Student: The target is a tyrosine recombinase from Enterobacterales: MPNRRYLTESEVHRLLVAAKQGRNPERDCCLIWMCYIHGCRVSEISHWRLSDVDFASECIYIHRLKNGFSTIHPLYPIEKEVLFSWIAKRSSYKNAESDWVFLSRNGNRISRQVMTPTY

The starting nanobody is: QVQLVESGGGLVQAGGSLRLSCAVSGRTSRFSPFGWFRQAPGKEREFVATIVSSIRFTLYADSVKGRFTISRDTAKNMVFLQMNSLKIEDTALYYCAVARGLDRDLLTNPGFYDYWGQGTQVTVSS

Predicted complex (target, then binder):
Amino acid sequence: MPNRRYLTESEVHRLLVAAKQGRNPERDCCLIWMCYIHGCRVSEISHWRLSDVDFASECIYIHRLKNGFSTIHPLYPIEKEVLFSWIAKRSSYKNAESDWVFLSRNGNRISRQVMTPTY
Amino acid sequence: QVQLVESGGGLVQAGGSLRLSCAVSGRTSRFSPFGWFRQAPGKEREFVATIVSSIRFTLYADSVKGRFTISRDTAKNMVFLQMNSLKIEDTALYYCAVARGLDRDLLTNPGFYDYWGQGTQVTVSS
């Protein structure tokens, strides 16, 4: 059973400050906002696919890995902003044709270590 | 290395409809934005609409919102602009364009787009 790690407002602030100074500010800021607003863990968000993103409907369709049910997560204005900014920057990453929303610099799906709270 | 050819322009009465097509040849990325721009005589080229179909994103100029619809058929390598409720001020040369990159703040800027068609004339009469 996966455990949920929820961000507090002060954790979000510290993580955003550190992310803006880091190597991947657009990606990491987007991740932090998504975790904060949706209450999701990085391990869940790391499985988001671009084909499930719908800017016209302002939502993301989330597929569960087991038992098959999908959910619809709305995208609030700040999420649309940071997600679009990340997708735009993502085009310069390796393996940018991948369907994973979040990529490492090496073109792989990101891992939980991206969200380390010890910035 | 990308070529764009617009078609479907013509003369139409105010209140009418017209559908523009843009045939795309060459390779583009899944994130390449496709845009429609227009230029009336004596005026600057202006943004009409853009689409990034892979993420279901569209953006419209305020002057055409609700009347025009941009769409893409990736299998046929076509981009379309459905224009309804046409007004005399919609008279212009309409261009299809594509950019190699994606930048939210530059989608309405003609200078951001790398490849352009020759344009198709739309004339709206009273």

Tutor: The structures here are computed, so read every effect on binding as a prediction, not a measurement.

Student: Numbering sequentially along each chain, what does F57->L + T108->S do to the binder?

Tutor: It is predicted to be very harmful. F57, in CDR2, lies against the target's F55 and F84, while the binder's T108 has no lasting contact. The variant cannot be placed reliably. Lost aromatic packing is a plausible cause, though the substitutions are not separated. The start remains the working design.

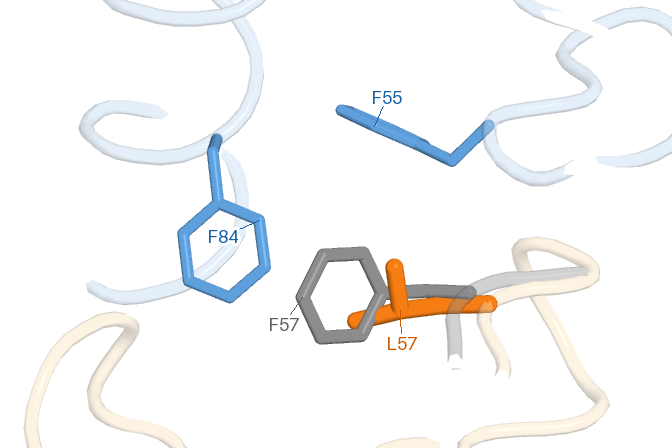
F57->L beside target F55 and F84, with the old side chain gray, the new one orange and target residues blue. Only one of the repeated predictions is pictured each time, with dashes for its possible hydrogen bonds; the discussion ignores those that don't recur across predictions.

Student: What about F31->Y + L102->Y?

Tutor: This pair is also predicted to be strongly harmful. F31, in CDR1, meets target L50 and I87, and L102, in CDR3, meets target F84 and A88. With the tyrosines, no dependable binding arrangement emerges. Both add bulk and a hydroxyl at nonpolar contacts, so either could be responsible.

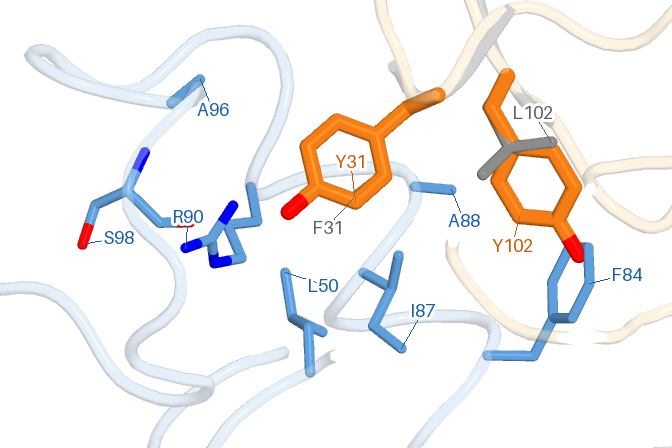
F31->Y + L102->Y laid onto the earlier pose, near target L50, F84, I87 and A88.

Student: And R104->E?

Tutor: That is predicted to be harmful. The CDR3 arginine rests against target F84, and the glutamate variant's placement is uncertain. Arginine can lay its flat, positive end on an aromatic ring, something a shorter, negative side chain probably cannot reproduce.

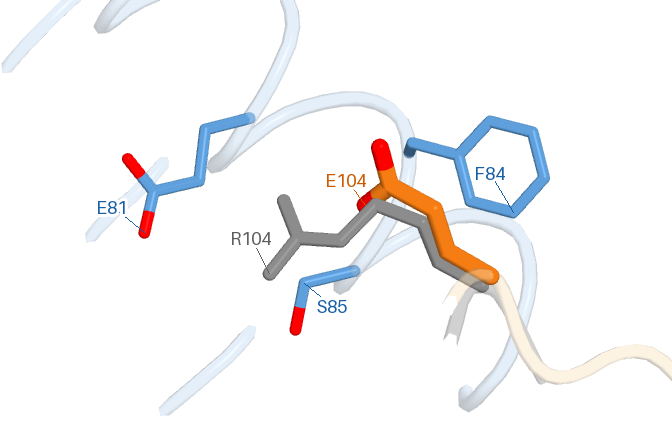
R104->E with target E81, F84 and S85.

Student: How does I55->T fare?

Tutor: It is predicted to be severely harmful. I55, in CDR2, forms a backbone hydrogen bond with target F55 and nestles among target F55, F84 and I87. Threonine could offer the same backbone bond, yet gives no reliable pose, suggesting that this patch needs the larger, nonpolar side chain.

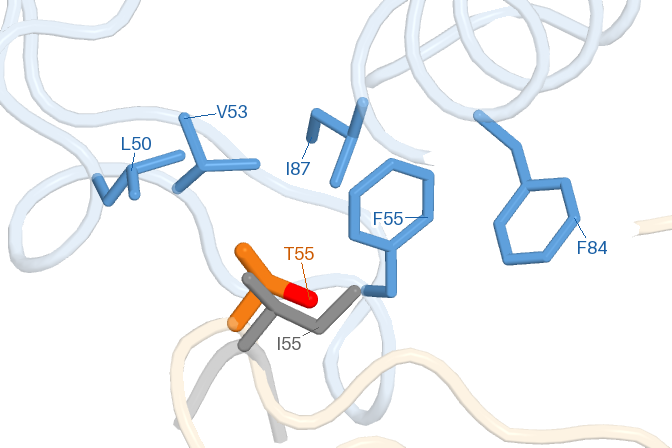
I55->T among target L50, V53, F55, F84 and I87.

Student: What happens with R104->Y?

Tutor: The substitution is predicted to be very harmful. Tyrosine might seem a natural partner for target F84, which the arginine touches, but the complex becomes uncertain. Together with the glutamate result, this hints that arginine's charge or flexibility matters here.

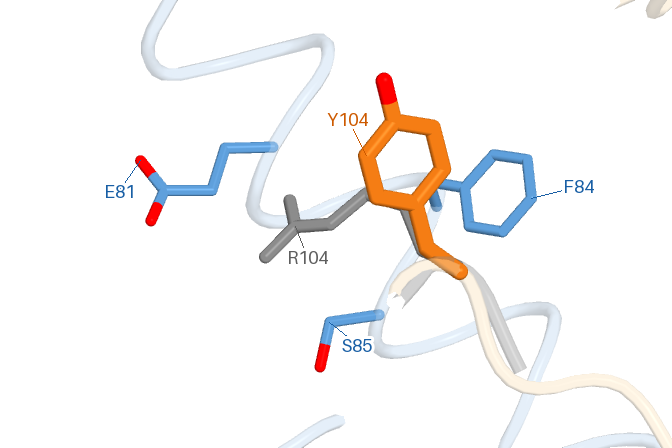
R104->Y with target E81, F84 and S85.

Student: What about S54->T + T58->Y?

Tutor: Together they are predicted to be very helpful, and both enter the working design. In CDR2, position 54 only grazes target L50 with either side chain. T58 has no stable contact, whereas Y58 reaches target A56. The ring may extend the interface, but neither substitution can take the credit alone.

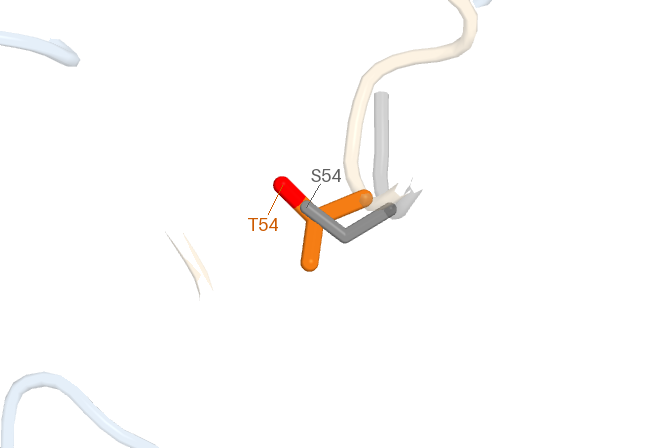
S54->T, with no target residue close enough to be drawn.

Student: How does R30->H compare with that?

Tutor: It is predicted to be harmful. R30, in CDR1, lies along target E97, hydrogen bonds to the backbone of target E97 and S98, and forms a salt bridge with target D99. Histidine still touches and hydrogen bonds to E97, but loses those backbone bonds and the bridge, perhaps because its ring is short and rigid.

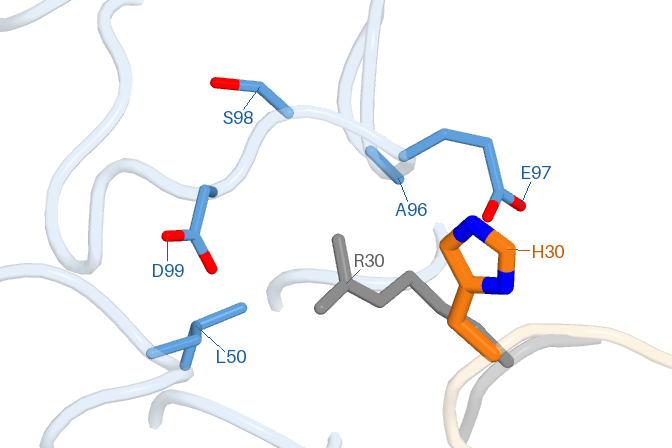
R30->H near target E97, S98 and D99.

Student: And T54->Q + F57->M?

Tutor: This design is predicted to be highly harmful, and has no trustworthy pose. T54 only brushes target L50, while F57 sits against target F55 and F84. Removing that ring is again a suspect, although the longer glutamine could contribute.

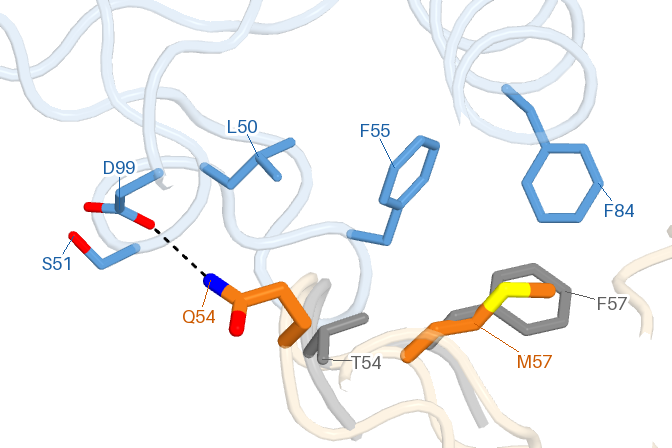
T54->Q + F57->M near target L50, S51, F55 and F84.

Student: What does R56->I + L102->T do?

Tutor: It is predicted to be very harmful. R56, in CDR2, hydrogen bonds to the backbone of target S51 and V53, lies against target D54, and pairs backbones with target A56. Isoleucine's side chain cannot donate hydrogen bonds, and threonine offers target F84 and A88 less nonpolar surface than leucine. Either loss might explain why the variant cannot be placed with confidence.

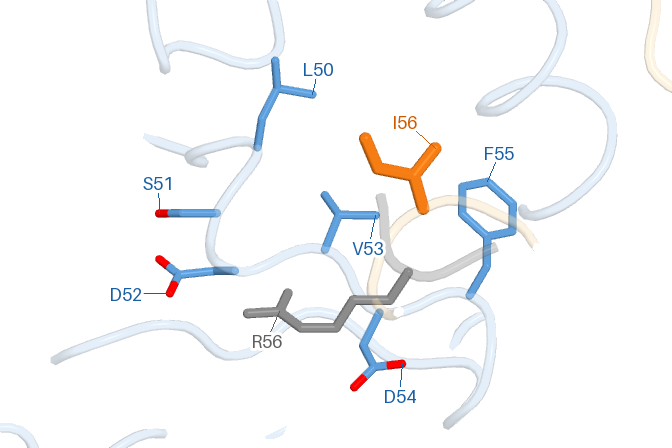
R56->I laid onto the earlier pose, near target S51, V53 and D54.

Student: How about R30->K?

Tutor: Lysine is predicted to be harmless, with no real gain, so R30 stays. It keeps the packing against target E97 and the bonds to the target backbone at E97 and S98. The salt bridge to target D99 disappears, which suggests it is dispensable.

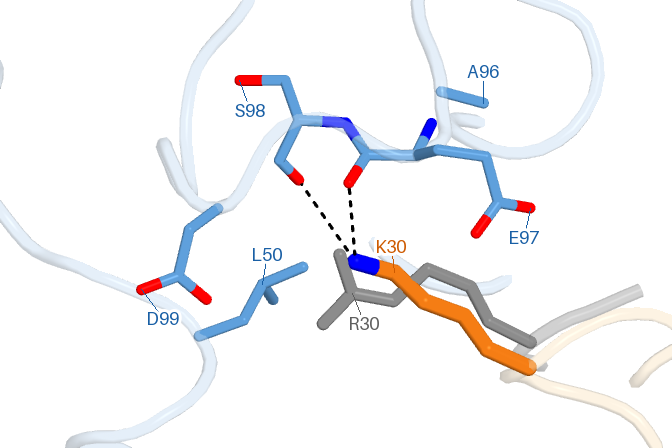
R30->K near target E97, S98 and D99.

Student: And L107->G?

Tutor: That is predicted to be severely harmful, leaving no reliable pose. L107 hardly reaches target F84, so its contacts do not explain the result. Glycine may remove support for the shape of CDR3.

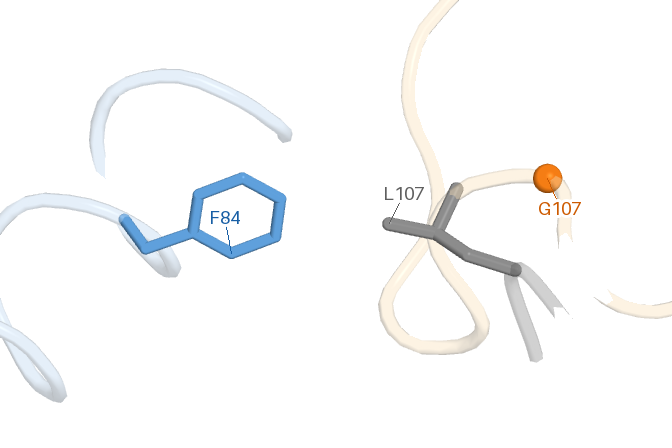
L107->G beside target F84.

Student: What comes of F31->L?

Tutor: It is predicted to be strongly helpful and joins the working design. Leucine meets target L50 and I87, just as phenylalanine does. Nearby, binder T54 now settles against L50. Binder R30 gains a bond from its own backbone to target E97 and packing against target D99, while losing its bond to target S98. The smaller hydrophobic side chain may let its neighbors fit more closely.

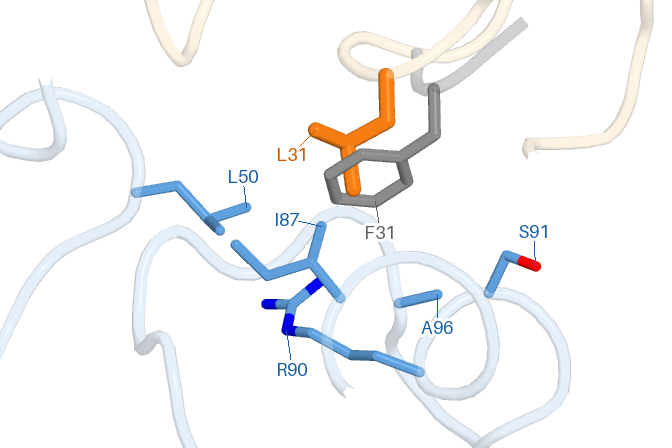
F31->L near target L50, I87 and R90.

Student: What does R30->N do?

Tutor: The change is predicted to be harmless but no better, and is not kept. Asparagine gives up the packing and salt bridge with target D99 but preserves the contacts with target E97, while binder I55 gains contact with target L50. Arginine, lysine and asparagine all bond to E97's backbone and histidine does not, so that bond may matter more than charge.

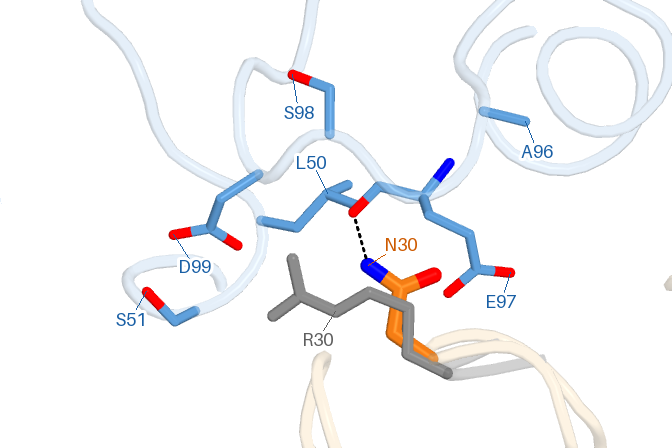
R30->N near target E97, S98 and D99.

Student: And S29->R?

Tutor: It is predicted to be neutral, so S29 stays. Either side chain at this CDR1 position only skims target E97, and binder R30 loses its packing there at no evident cost.

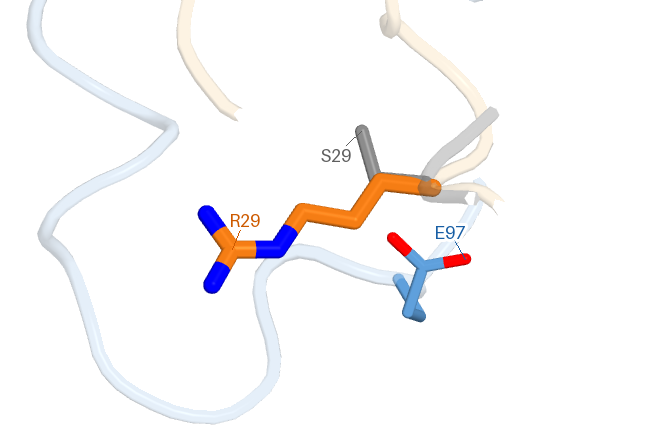
S29->R beside target E97.

Student: What about L31->F + T54->S?

Tutor: Reverting both is predicted to be very harmful. Phenylalanine still meets target L50 and I87, but serine scarcely reaches L50. Binder R30 regains its bond to target S98 but loses packing against target D99, and binder I55 loses target V53. This fits the earlier preference for L31, leaving the share of position 54 unknown.

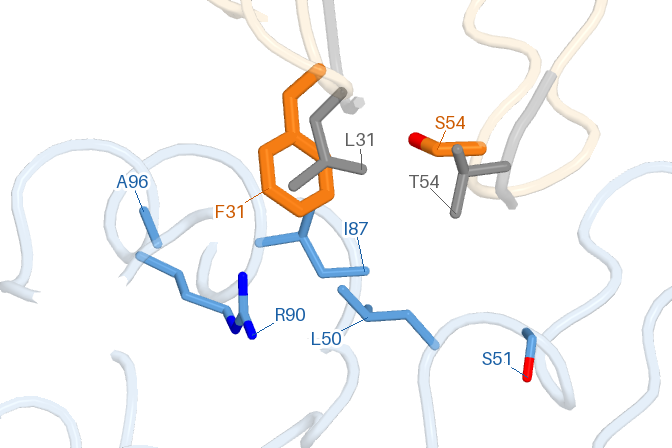
L31->F + T54->S near target L50, S51 and I87.

Student: How does T54->R + R104->Y fare?

Tutor: The combination is predicted to be highly harmful. R54 keeps contact with target L50 and forms a salt bridge with target D99, while binder R30 loses its own bridge and packing there. Y104 still touches target F84. These contacts leave the cause unclear, though R104->Y is already predicted to be very harmful alone.

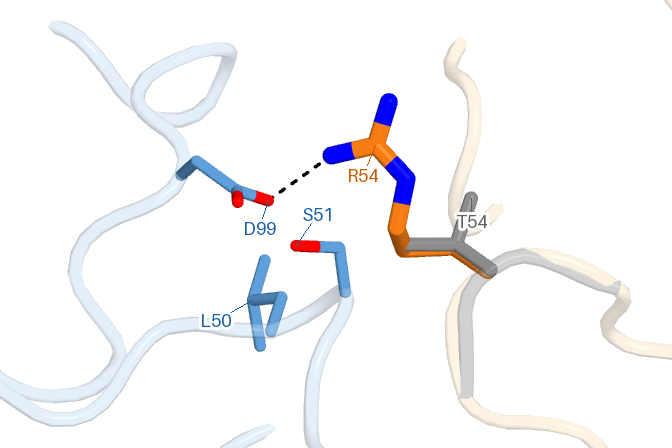
T54->R with target L50, S51 and D99.

Student: And D103->N?

Tutor: This is predicted to be harmless, with no advantage, so D103 stays. Both side chains at this CDR3 position just graze target A88, and the charge seems to matter little.

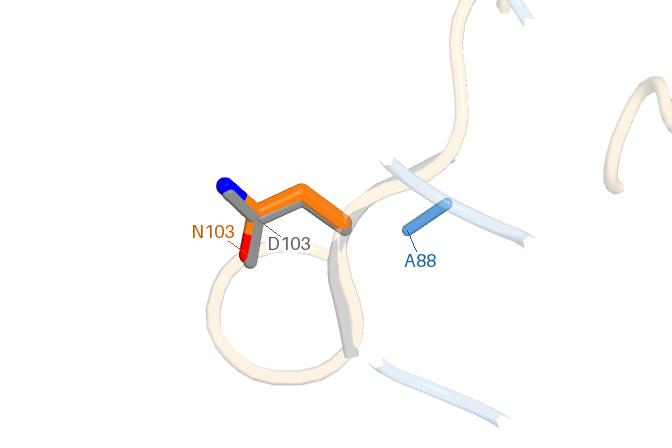
D103->N beside target A88.

Student: Which design is best overall?

Tutor: The working design with F31->L + S54->T + T58->Y has a confidently modeled interface and is predicted to bind far better than the start: QVQLVESGGGLVQAGGSLRLSCAVSGRTSRLSPFGWFRQAPGKEREFVATIVSTIRFYLYADSVKGRFTISRDTAKNMVFLQMNSLKIEDTALYYCAVARGLDRDLLTNPGFYDYWGQGTQVTVSS

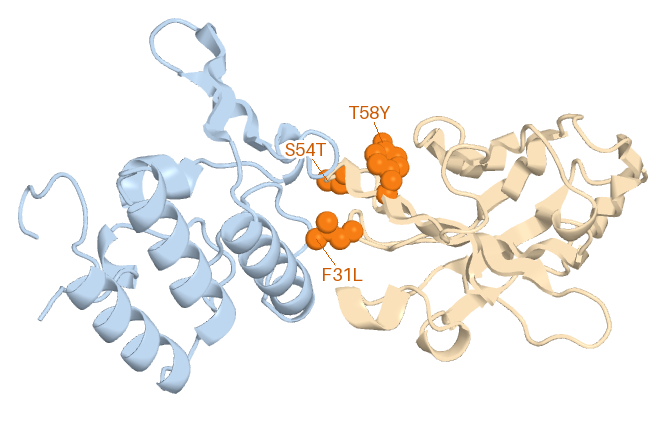
The final complex, with the target pale blue, the binder pale orange and side chains that differ from the start as orange spheres.

Student: What does this target want from a binder?

Tutor: The predictions favor nonpolar cover for the target's L50, F55, F84, I87 and A88, supplied by the binder's L31, I55, F57 and L102. Fit seems to count more than bulk, since leucine outperforms phenylalanine at 31. In CDR2, they favor backbone pairing through I55 and R56, arginine's hydrogen bonds at 56, and T54 together with Y58. Binder position 30 appears to need a donor for the backbone of target E97, and arginine is the preferred residue tried at 104, against target F84.

They argue against threonine at binder position 55, histidine at 30, glutamate or tyrosine at 104, and glycine at 107. Replacing the binder's R56, F57 or L102 also looks risky, though that evidence comes only from paired substitutions.